Student: The target is a bacterial CoA-binding domain-containing protein: MNPVSMESSKMPQNVQAFLAGKRIAVAGVSRKGDTAASHILRKLLKSGYEAIPVNPHAQELEGQPCYPSLEAIPGGVHAVMIATNPDVSLSVVEECAVLGIRHVWFHRSFGDGSISVEALGACEAFGIDAIIGGCPLMFLEPVDIVHKCIRWFGQRNGNVPA

The starting design is a 72-residue minibinder: SAEKLIRDKEEAIRLLKENRTYDDEWKMYLIQVLRAYIDELRNDPSAFDPEGEELVRELLKYLREEKKKQNQ

Modelled complex:
């Protein structure tokens, strides 16, 4: 059984590669709760992923063990969803390089999101496959109509991976 | 006319602003997306896209149903 078979034929290759592993860290989840990062974490969990919140100031978030860094995660991760302040993005990418993590997704919905020119340059330099903009809610079924609309327009204007 | 097409997008924006169940971050992004599409249609009627229009109709149906649930 191919778990993403219908959507994988329309899903961008880098998104497919990101979602191909089970263990995905989500940086930027906080106790405040109702953020894009929290919704991404919940969507990954509901979709069958081992989604792992990373936050230096919490020991549990969204009912999951929370770790202060990627290095602290027992058994490592396949990929990292970056939904932090962009000032933090470079340090997360540098940690990915040290740990051999090759799949990174920079969230953006409003404004600059988590995107940093320095972090993107680091991904290129370290051979990390970077997804720029959008989020898993746009690609993991069921996709709600709001995220279908955002995906449609964002793919047309280059703000969401196509 | 372009103004008739634009009315649905403006209504969707109004309903998104009134919706209490959606995260403010994705609401703001979707409103920005709809505003950009309105601007495209006003400046170039050939920007009309039947797939996009169908999605807007589905969005309006969904938002009207959500507003109905919130008023219960």
């Amino acid at each position: 059984m191919n778990p993403v078979s219908m959507e994988s034929s329309k899903m961008p290759q880098n998104v497919q590669a990101f979602l191909a592993g089970k263990r995905i860290a989500v940086a930027g989840v906080s106790r405040k709760g109702d953020t894009a990062a929290s919704h991404i974490l919940r969507k990954l969990l509901k979709s069958g992923y081992e989604a792992i919140p990373v936050n230096p100031h919490a020991q549990e978030l969204e009912g999951q063990p929370c770790y202060p860094s990627l290095e602290a995660i027992p058994g490592g991760v396949h990929a990292v969803m970056i939904a932090t302040n962009p000032d933090v993005s470079l340090s997360v990418v540098e940690e990915c390089a040290v740990l051999g993590i090759r799949h990174v997704w920079f969230h953006r919905s409003f404004g600059d999101g988590s995107i940093s020119v320095e972090a993107l340059g680091a991904c290129e330099a370290f051979g990390i496959d970077a997804i720029i903009g959008g989020c898993p809610l746009m690609f993991l079924e069921p996709v709600d109509i709001v995220h279908k609309c955002i995906r449609w327009f964002g793919q047309r204007n280059g703000n969401v991976p196509a | 006319s372009a103004e008739k097409l634009i009315r649905d997008k403006e209504e969707a924006i109004r309903l998104l602003k009134e919706n209490r169940t959606y995260d403010d971050e994705w609401k703001m992004y979707l409103i920005q997306v709809l505003r950009a599409y309105i601007d495209e249609l006003r400046n170039d009627p050939s920007a009309f896209d039947p797939e996009g229009e169908e999605l807007v109709r589905e969005l309006l149906k969904y938002l009207r149903e959500e507003k109905k649930k919130q008023n219960q």

How does it sit?

Tutor: The structures and every effect described are computed, not measured. The binder's second and third helices cover a largely hydrophobic target helix bearing Ile145, Val146, Cys149, Ile150, Trp152 and Phe153. Binder Glu40 and Asp49 form salt bridges with target Arg156, while a binder loop places Asp23 against target His39 and near target Asp34.

Student: Does E51G tend to improve or spoil binding?

Tutor: It tends to spoil predicted binding. Glu51, in the binder's third helix, rests against target Trp152, which glycine hardly reaches. Lost packing and glycine's poor helix-forming ability may both contribute.

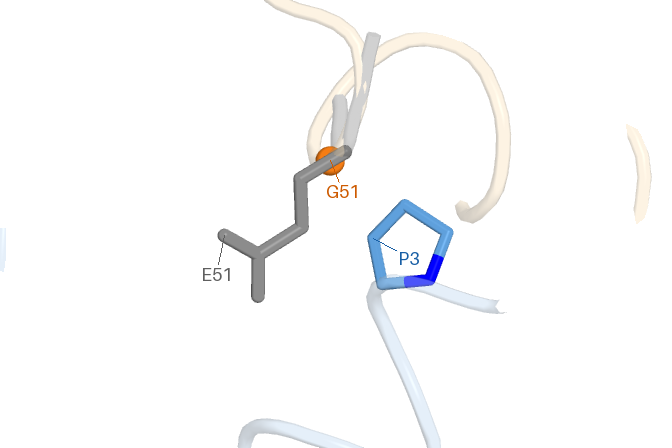
E51G near target Pro3, with the old binder overlaid on the new pose, the old side chain gray, the new orange and target residues blue. Each close-up shows one of several predicted models, with close polar atoms joined by dashes; the discussion ignores those that don't recur across predictions.

Student: Rank L55F+E58D against the parent sequence: which binds more strongly?

Tutor: The parent sequence, by a wide predicted margin. In the third helix, Phe55 keeps target Trp152 but trades Cys149 for Lys148, while binder Asp58 still meets target Ile145. The ring may fit poorly where leucine sat, but the two effects cannot be separated.

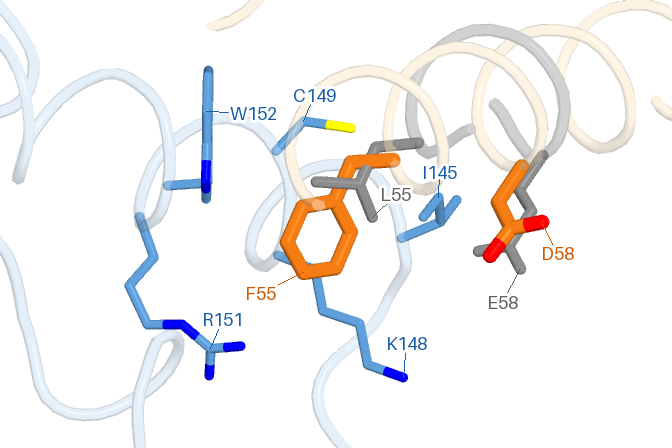
L55F+E58D with target Ile145, Lys148, Cys149 and Trp152.

Student: How would Y37V change the interaction?

Tutor: It likely wouldn't change it. This second-helix position gives up target Trp152 and only grazes Phe153, so the tyrosine ring seems dispensable.

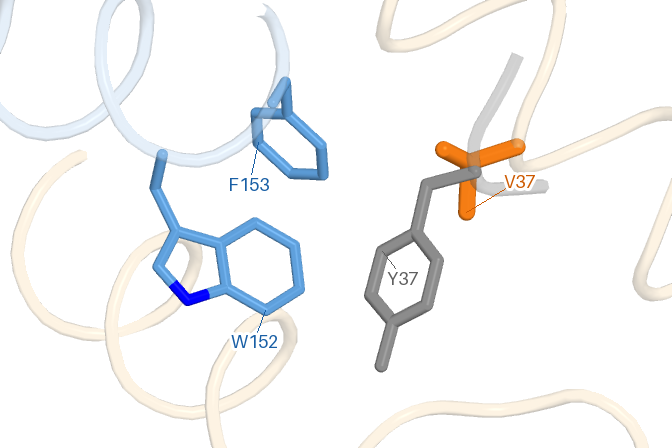
Y37V with target Trp152 and Phe153.

Student: What happens to affinity with E40D+L59I?

Tutor: Predicted affinity falls. The shorter Asp40, in the second helix, loses the salt bridge to target Arg156. Ile59, in the third, keeps target Ile145 and Cys149 but loses Val146. Either loss could be responsible.

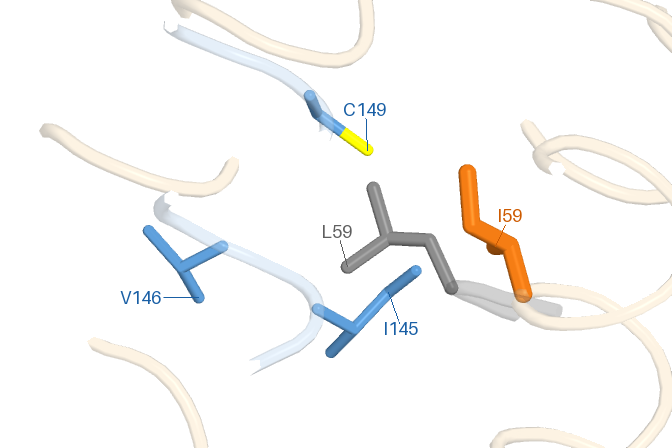
L59I with target Ile145, Val146 and Cys149.

Student: Does M28Q improve or spoil binding?

Tutor: It seems to do neither in the prediction. Met28, in the second helix, lies against target Phe110, and glutamine only brushes it, suggesting that this contact contributes little.

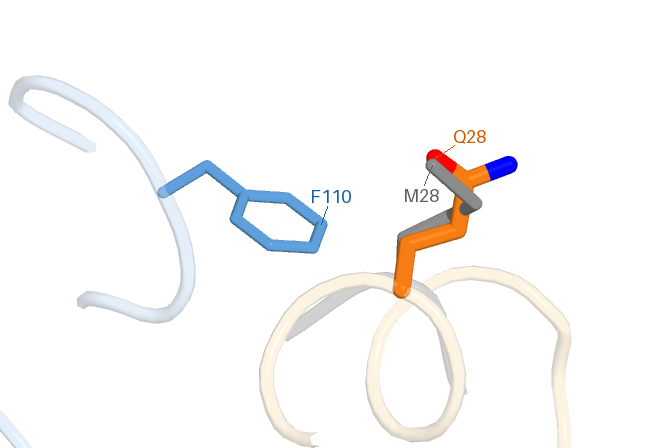
M28Q with target Phe110.

Student: Which binds more strongly, Y62G or the parent sequence?

Tutor: Neither; they are modelled as equivalent. Removing this third-helix ring ends its contact with target Ile145. A new hydrogen bond from binder Glu51 to target Trp152 might compensate.

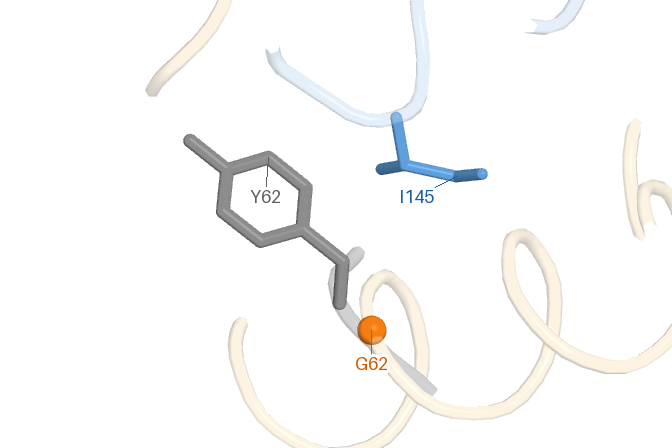
Y62G with target Ile145.

Student: How would D49I change the interaction?

Tutor: No real change is predicted. In this binder loop, isoleucine stays against target Trp152 and replaces the salt bridge to Arg156 with packing, so a negative charge appears optional here.

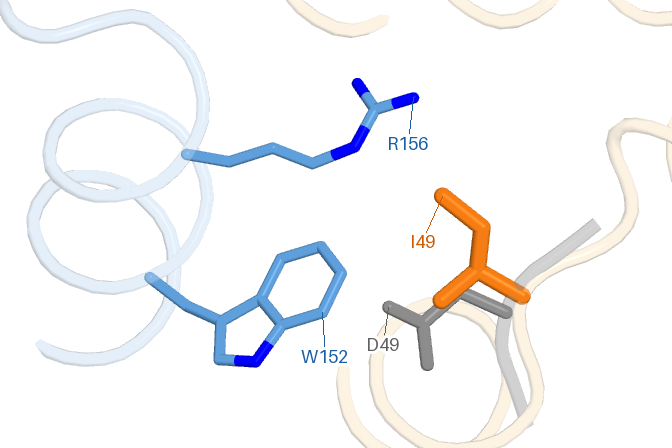
D49I with target Trp152 and Arg156.

Student: What happens to affinity when Y29E is introduced?

Tutor: Computed affinity rises, and this variant becomes the parent sequence. Glu29, in the second helix, touches target Ser109 and Ile150 just as tyrosine did, so its own contacts don't explain the gain. Elsewhere, binder Tyr22 gains a hydrogen bond to target Asp144, and binder Trp26 meets target His39, but both also appear with Y37V, to no benefit.

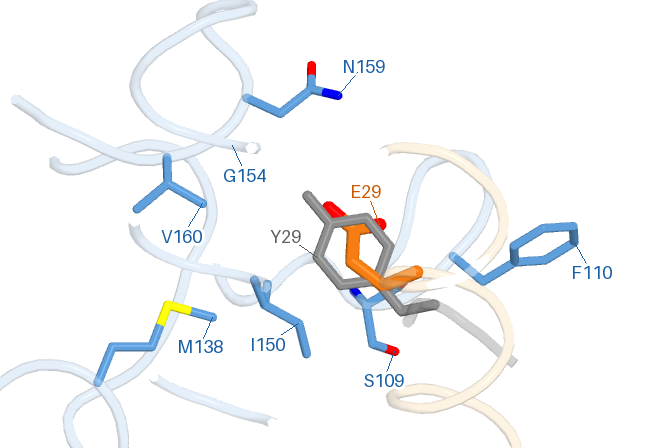
Y29E with target Ser109, Phe110, Ile150 and neighboring residues.

Student: Does V33L tend to help or harm binding?

Tutor: It is predicted to help, and joins Y29E in the parent sequence. Valine in the second helix touches only target Phe153, whereas leucine also reaches Ile150. The longer side chain probably fills this hydrophobic patch better, and leucine also suits helices.

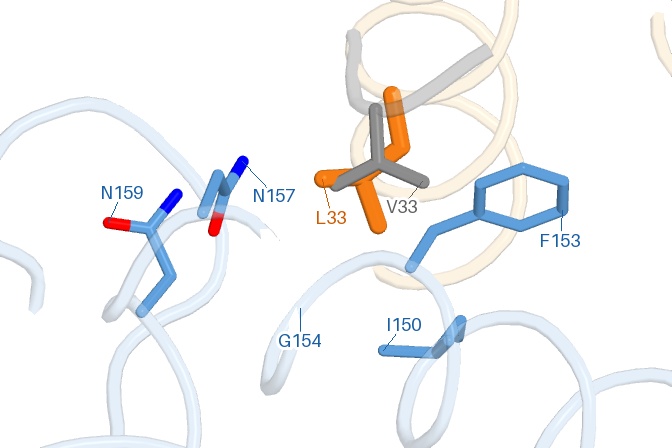
V33L with target Ile150, Phe153 and Gly154.

Student: How does E40D alone rank against the parent sequence?

Tutor: Their predicted binding looks equivalent, although the salt bridge to target Arg156 is lost again. That points toward L59I as the costly half of the earlier pair, tentatively, because the parent sequence has changed.

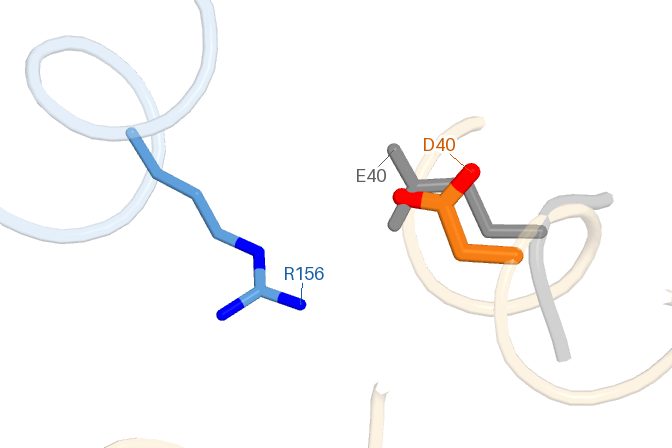
E40D with target Arg156.

Student: How would L34F alter the interaction?

Tutor: It likely wouldn't. Leucine and phenylalanine at this second-helix position both lean on target Phe153, and the larger ring finds no additional partner.

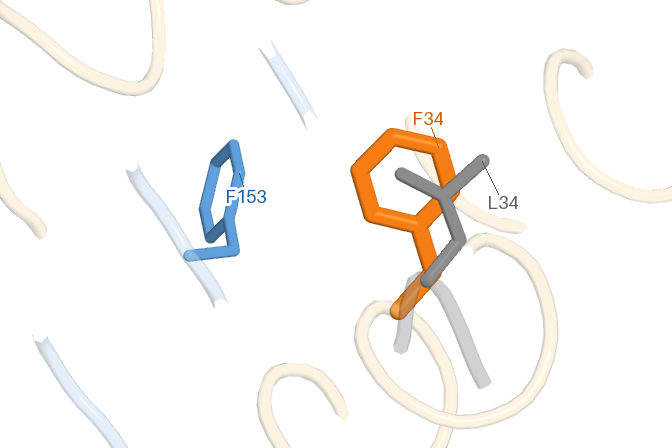
L34F with target Phe153.

Student: What does Y22I do to affinity?

Tutor: Modelled affinity holds steady. This binder loop position loses its hydrogen bond and packing with target Asp144 but keeps Val146, while binder Trp26 picks up target Ile150. The hydrogen bond seems nonessential.

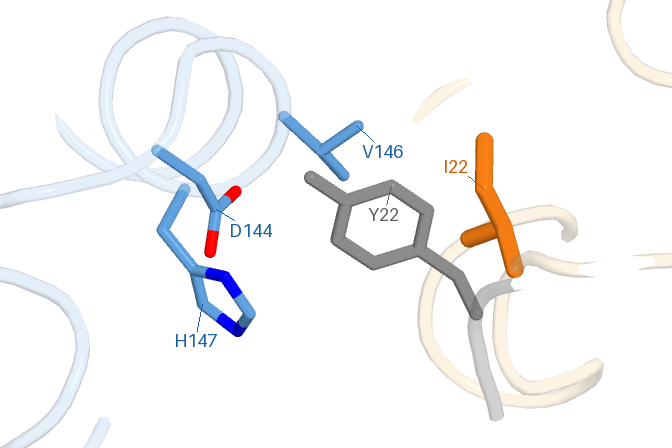
Y22I with target Asp144, Val146 and His147.

Student: Does E29N+D49M improve or spoil binding?

Tutor: Neither, by the prediction. Binder Asn29 loses target Ile150 but forms hydrogen bonds with Ser109, including its backbone. Binder Met49 lies against target Trp152 and Arg156 without the salt bridge. Gains and losses may cancel.

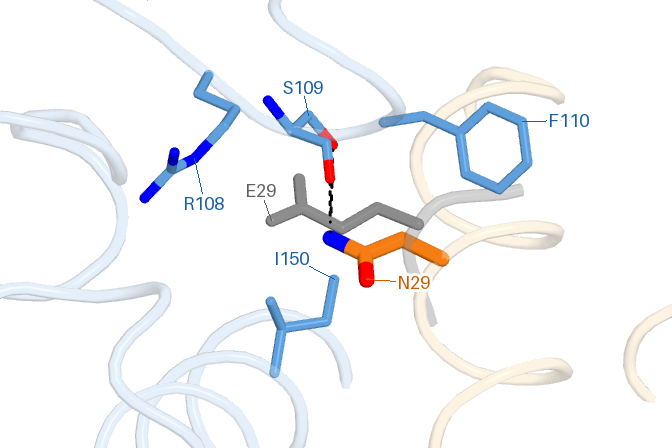
E29N with target Arg108, Ser109, Phe110 and Ile150.

Student: Rank D23L+D49H against the parent sequence.

Tutor: The variant is predicted to bind far more strongly, and both mutations are carried forward. Binder Asp23 sat near another negative charge, target Asp34. Leucine removes that pairing and nestles against target Asp34, Thr35, Ala36 and His39. Binder His49 keeps target Trp152 and exchanges the Arg156 salt bridge for packing and a hydrogen bond. Relieved repulsion and broader packing are plausible causes, though neither mutation is tested alone.

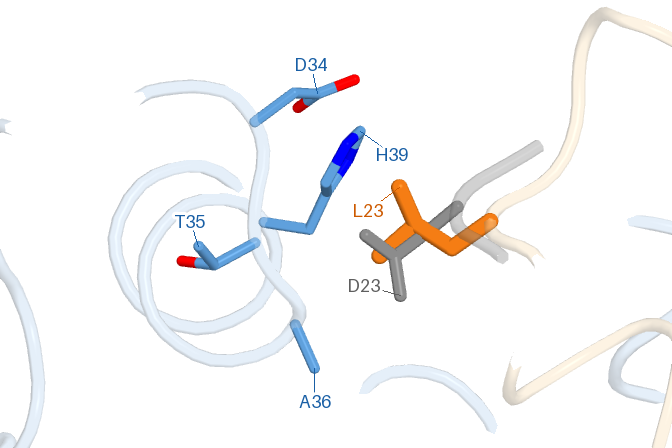
D23L with target Asp34, Thr35, Ala36 and His39.

Student: How would Y22H+H49Q change the interaction?

Tutor: It would be expected to weaken it greatly. Binder His22 loses target Asp144 and Val146 and only skims Asp34. Binder Gln49 keeps target Trp152 but lets go of Arg156. The tolerated replacements at these positions preserve contact with target Val146 and Arg156 respectively, so either loss could matter.

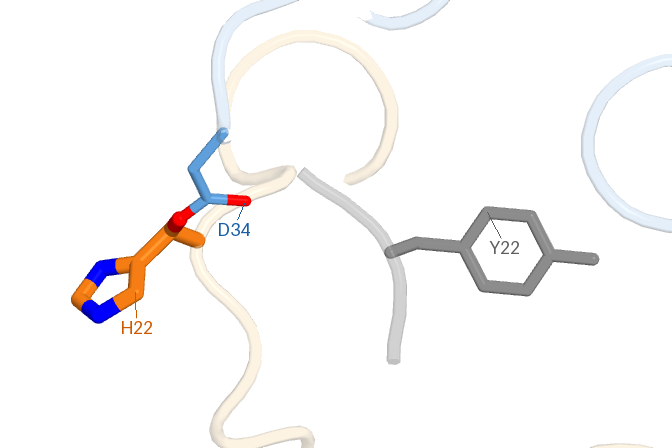
Y22H with target Asp34, the old binder overlaid on the new pose.

Student: What happens to affinity with E51W?

Tutor: Predicted affinity holds steady. In this parent sequence, binder Glu51 has a salt bridge to target Lys10 and a hydrogen bond to Trp152. Tryptophan loses both but still lies against Trp152. Set beside E51G, this suggests that a substantial side chain matters more here than charge.

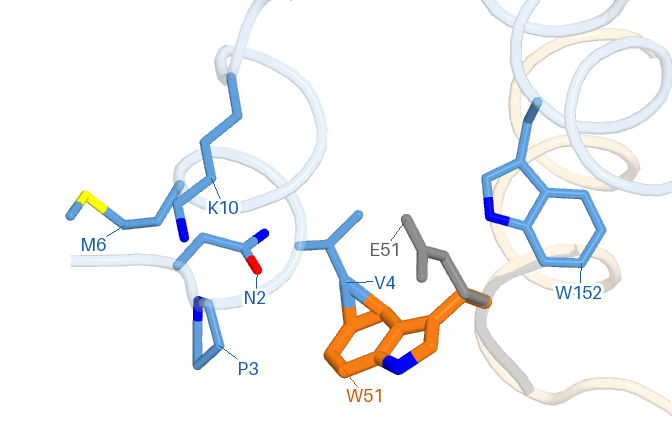
E51W with target Pro3, Met6, Lys10 and Trp152.

Student: Does L23P tend to improve or spoil binding?

Tutor: It tends to spoil computed binding. Proline keeps target His39 but loses Asp34, Thr35 and Ala36, and binder Glu29 loses target Phe110. Proline is also uncharged, so leucine probably offers useful packing beyond charge removal, though proline may distort the loop too.

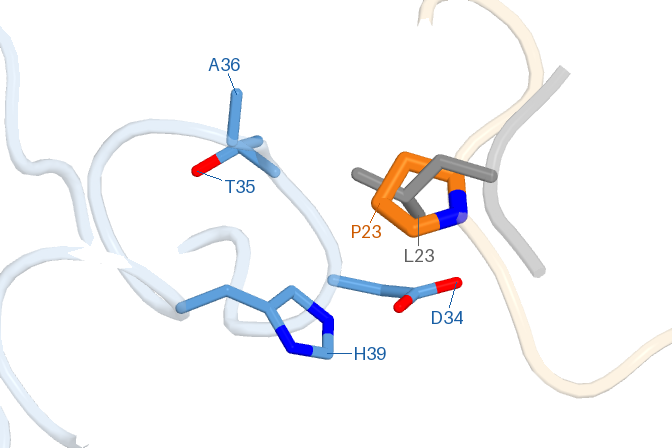
L23P with target Asp34, Thr35, Ala36 and His39.

Student: Which design ranks best overall?

Tutor: D23L+Y29E+V33L+D49H, which has a confidently modelled interface and is predicted to bind far better than the start: SAEKLIRDKEEAIRLLKENRTYLDEWKMELIQLLRAYIDELRNDPSAFHPEGEELVRELLKYLREEKKKQNQ

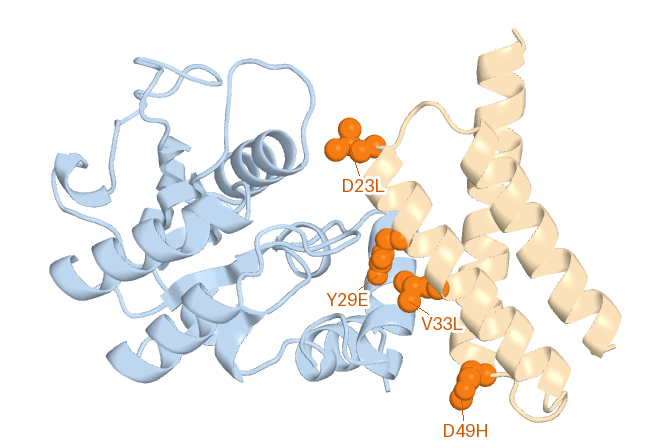
The final complex, with the target pale blue, the binder pale orange and side chains that differ from the start as orange spheres.

Student: What does this target want from a binder?

Tutor: The predictions favor well-fitted hydrophobic side chains along the target helix from Ile145 to Phe153. Binder Leu33 is the clearest case, with Leu30, Leu55 and Leu59 covering the same surface. They also favor glutamate over tyrosine at binder position 29, which in the final design forms a salt bridge with target Arg108.

In the binder's loops, they favor Leu23 beside target Asp34, combined with His49 against target Trp152 and Arg156. Binder position 22 accepts tyrosine or isoleucine, both reaching target Val146, and position 51 accepts glutamate or tryptophan against target Trp152. Binder positions 28, 34, 37, 40 and 62 tolerate the single mutations tried.

The predictions disfavor glycine at binder position 51, proline at 23 and, less certainly, a negative charge at 23. They also disfavor L55F+E58D, E40D+L59I and Y22H+H49Q, without settling which mutation in each pair is responsible.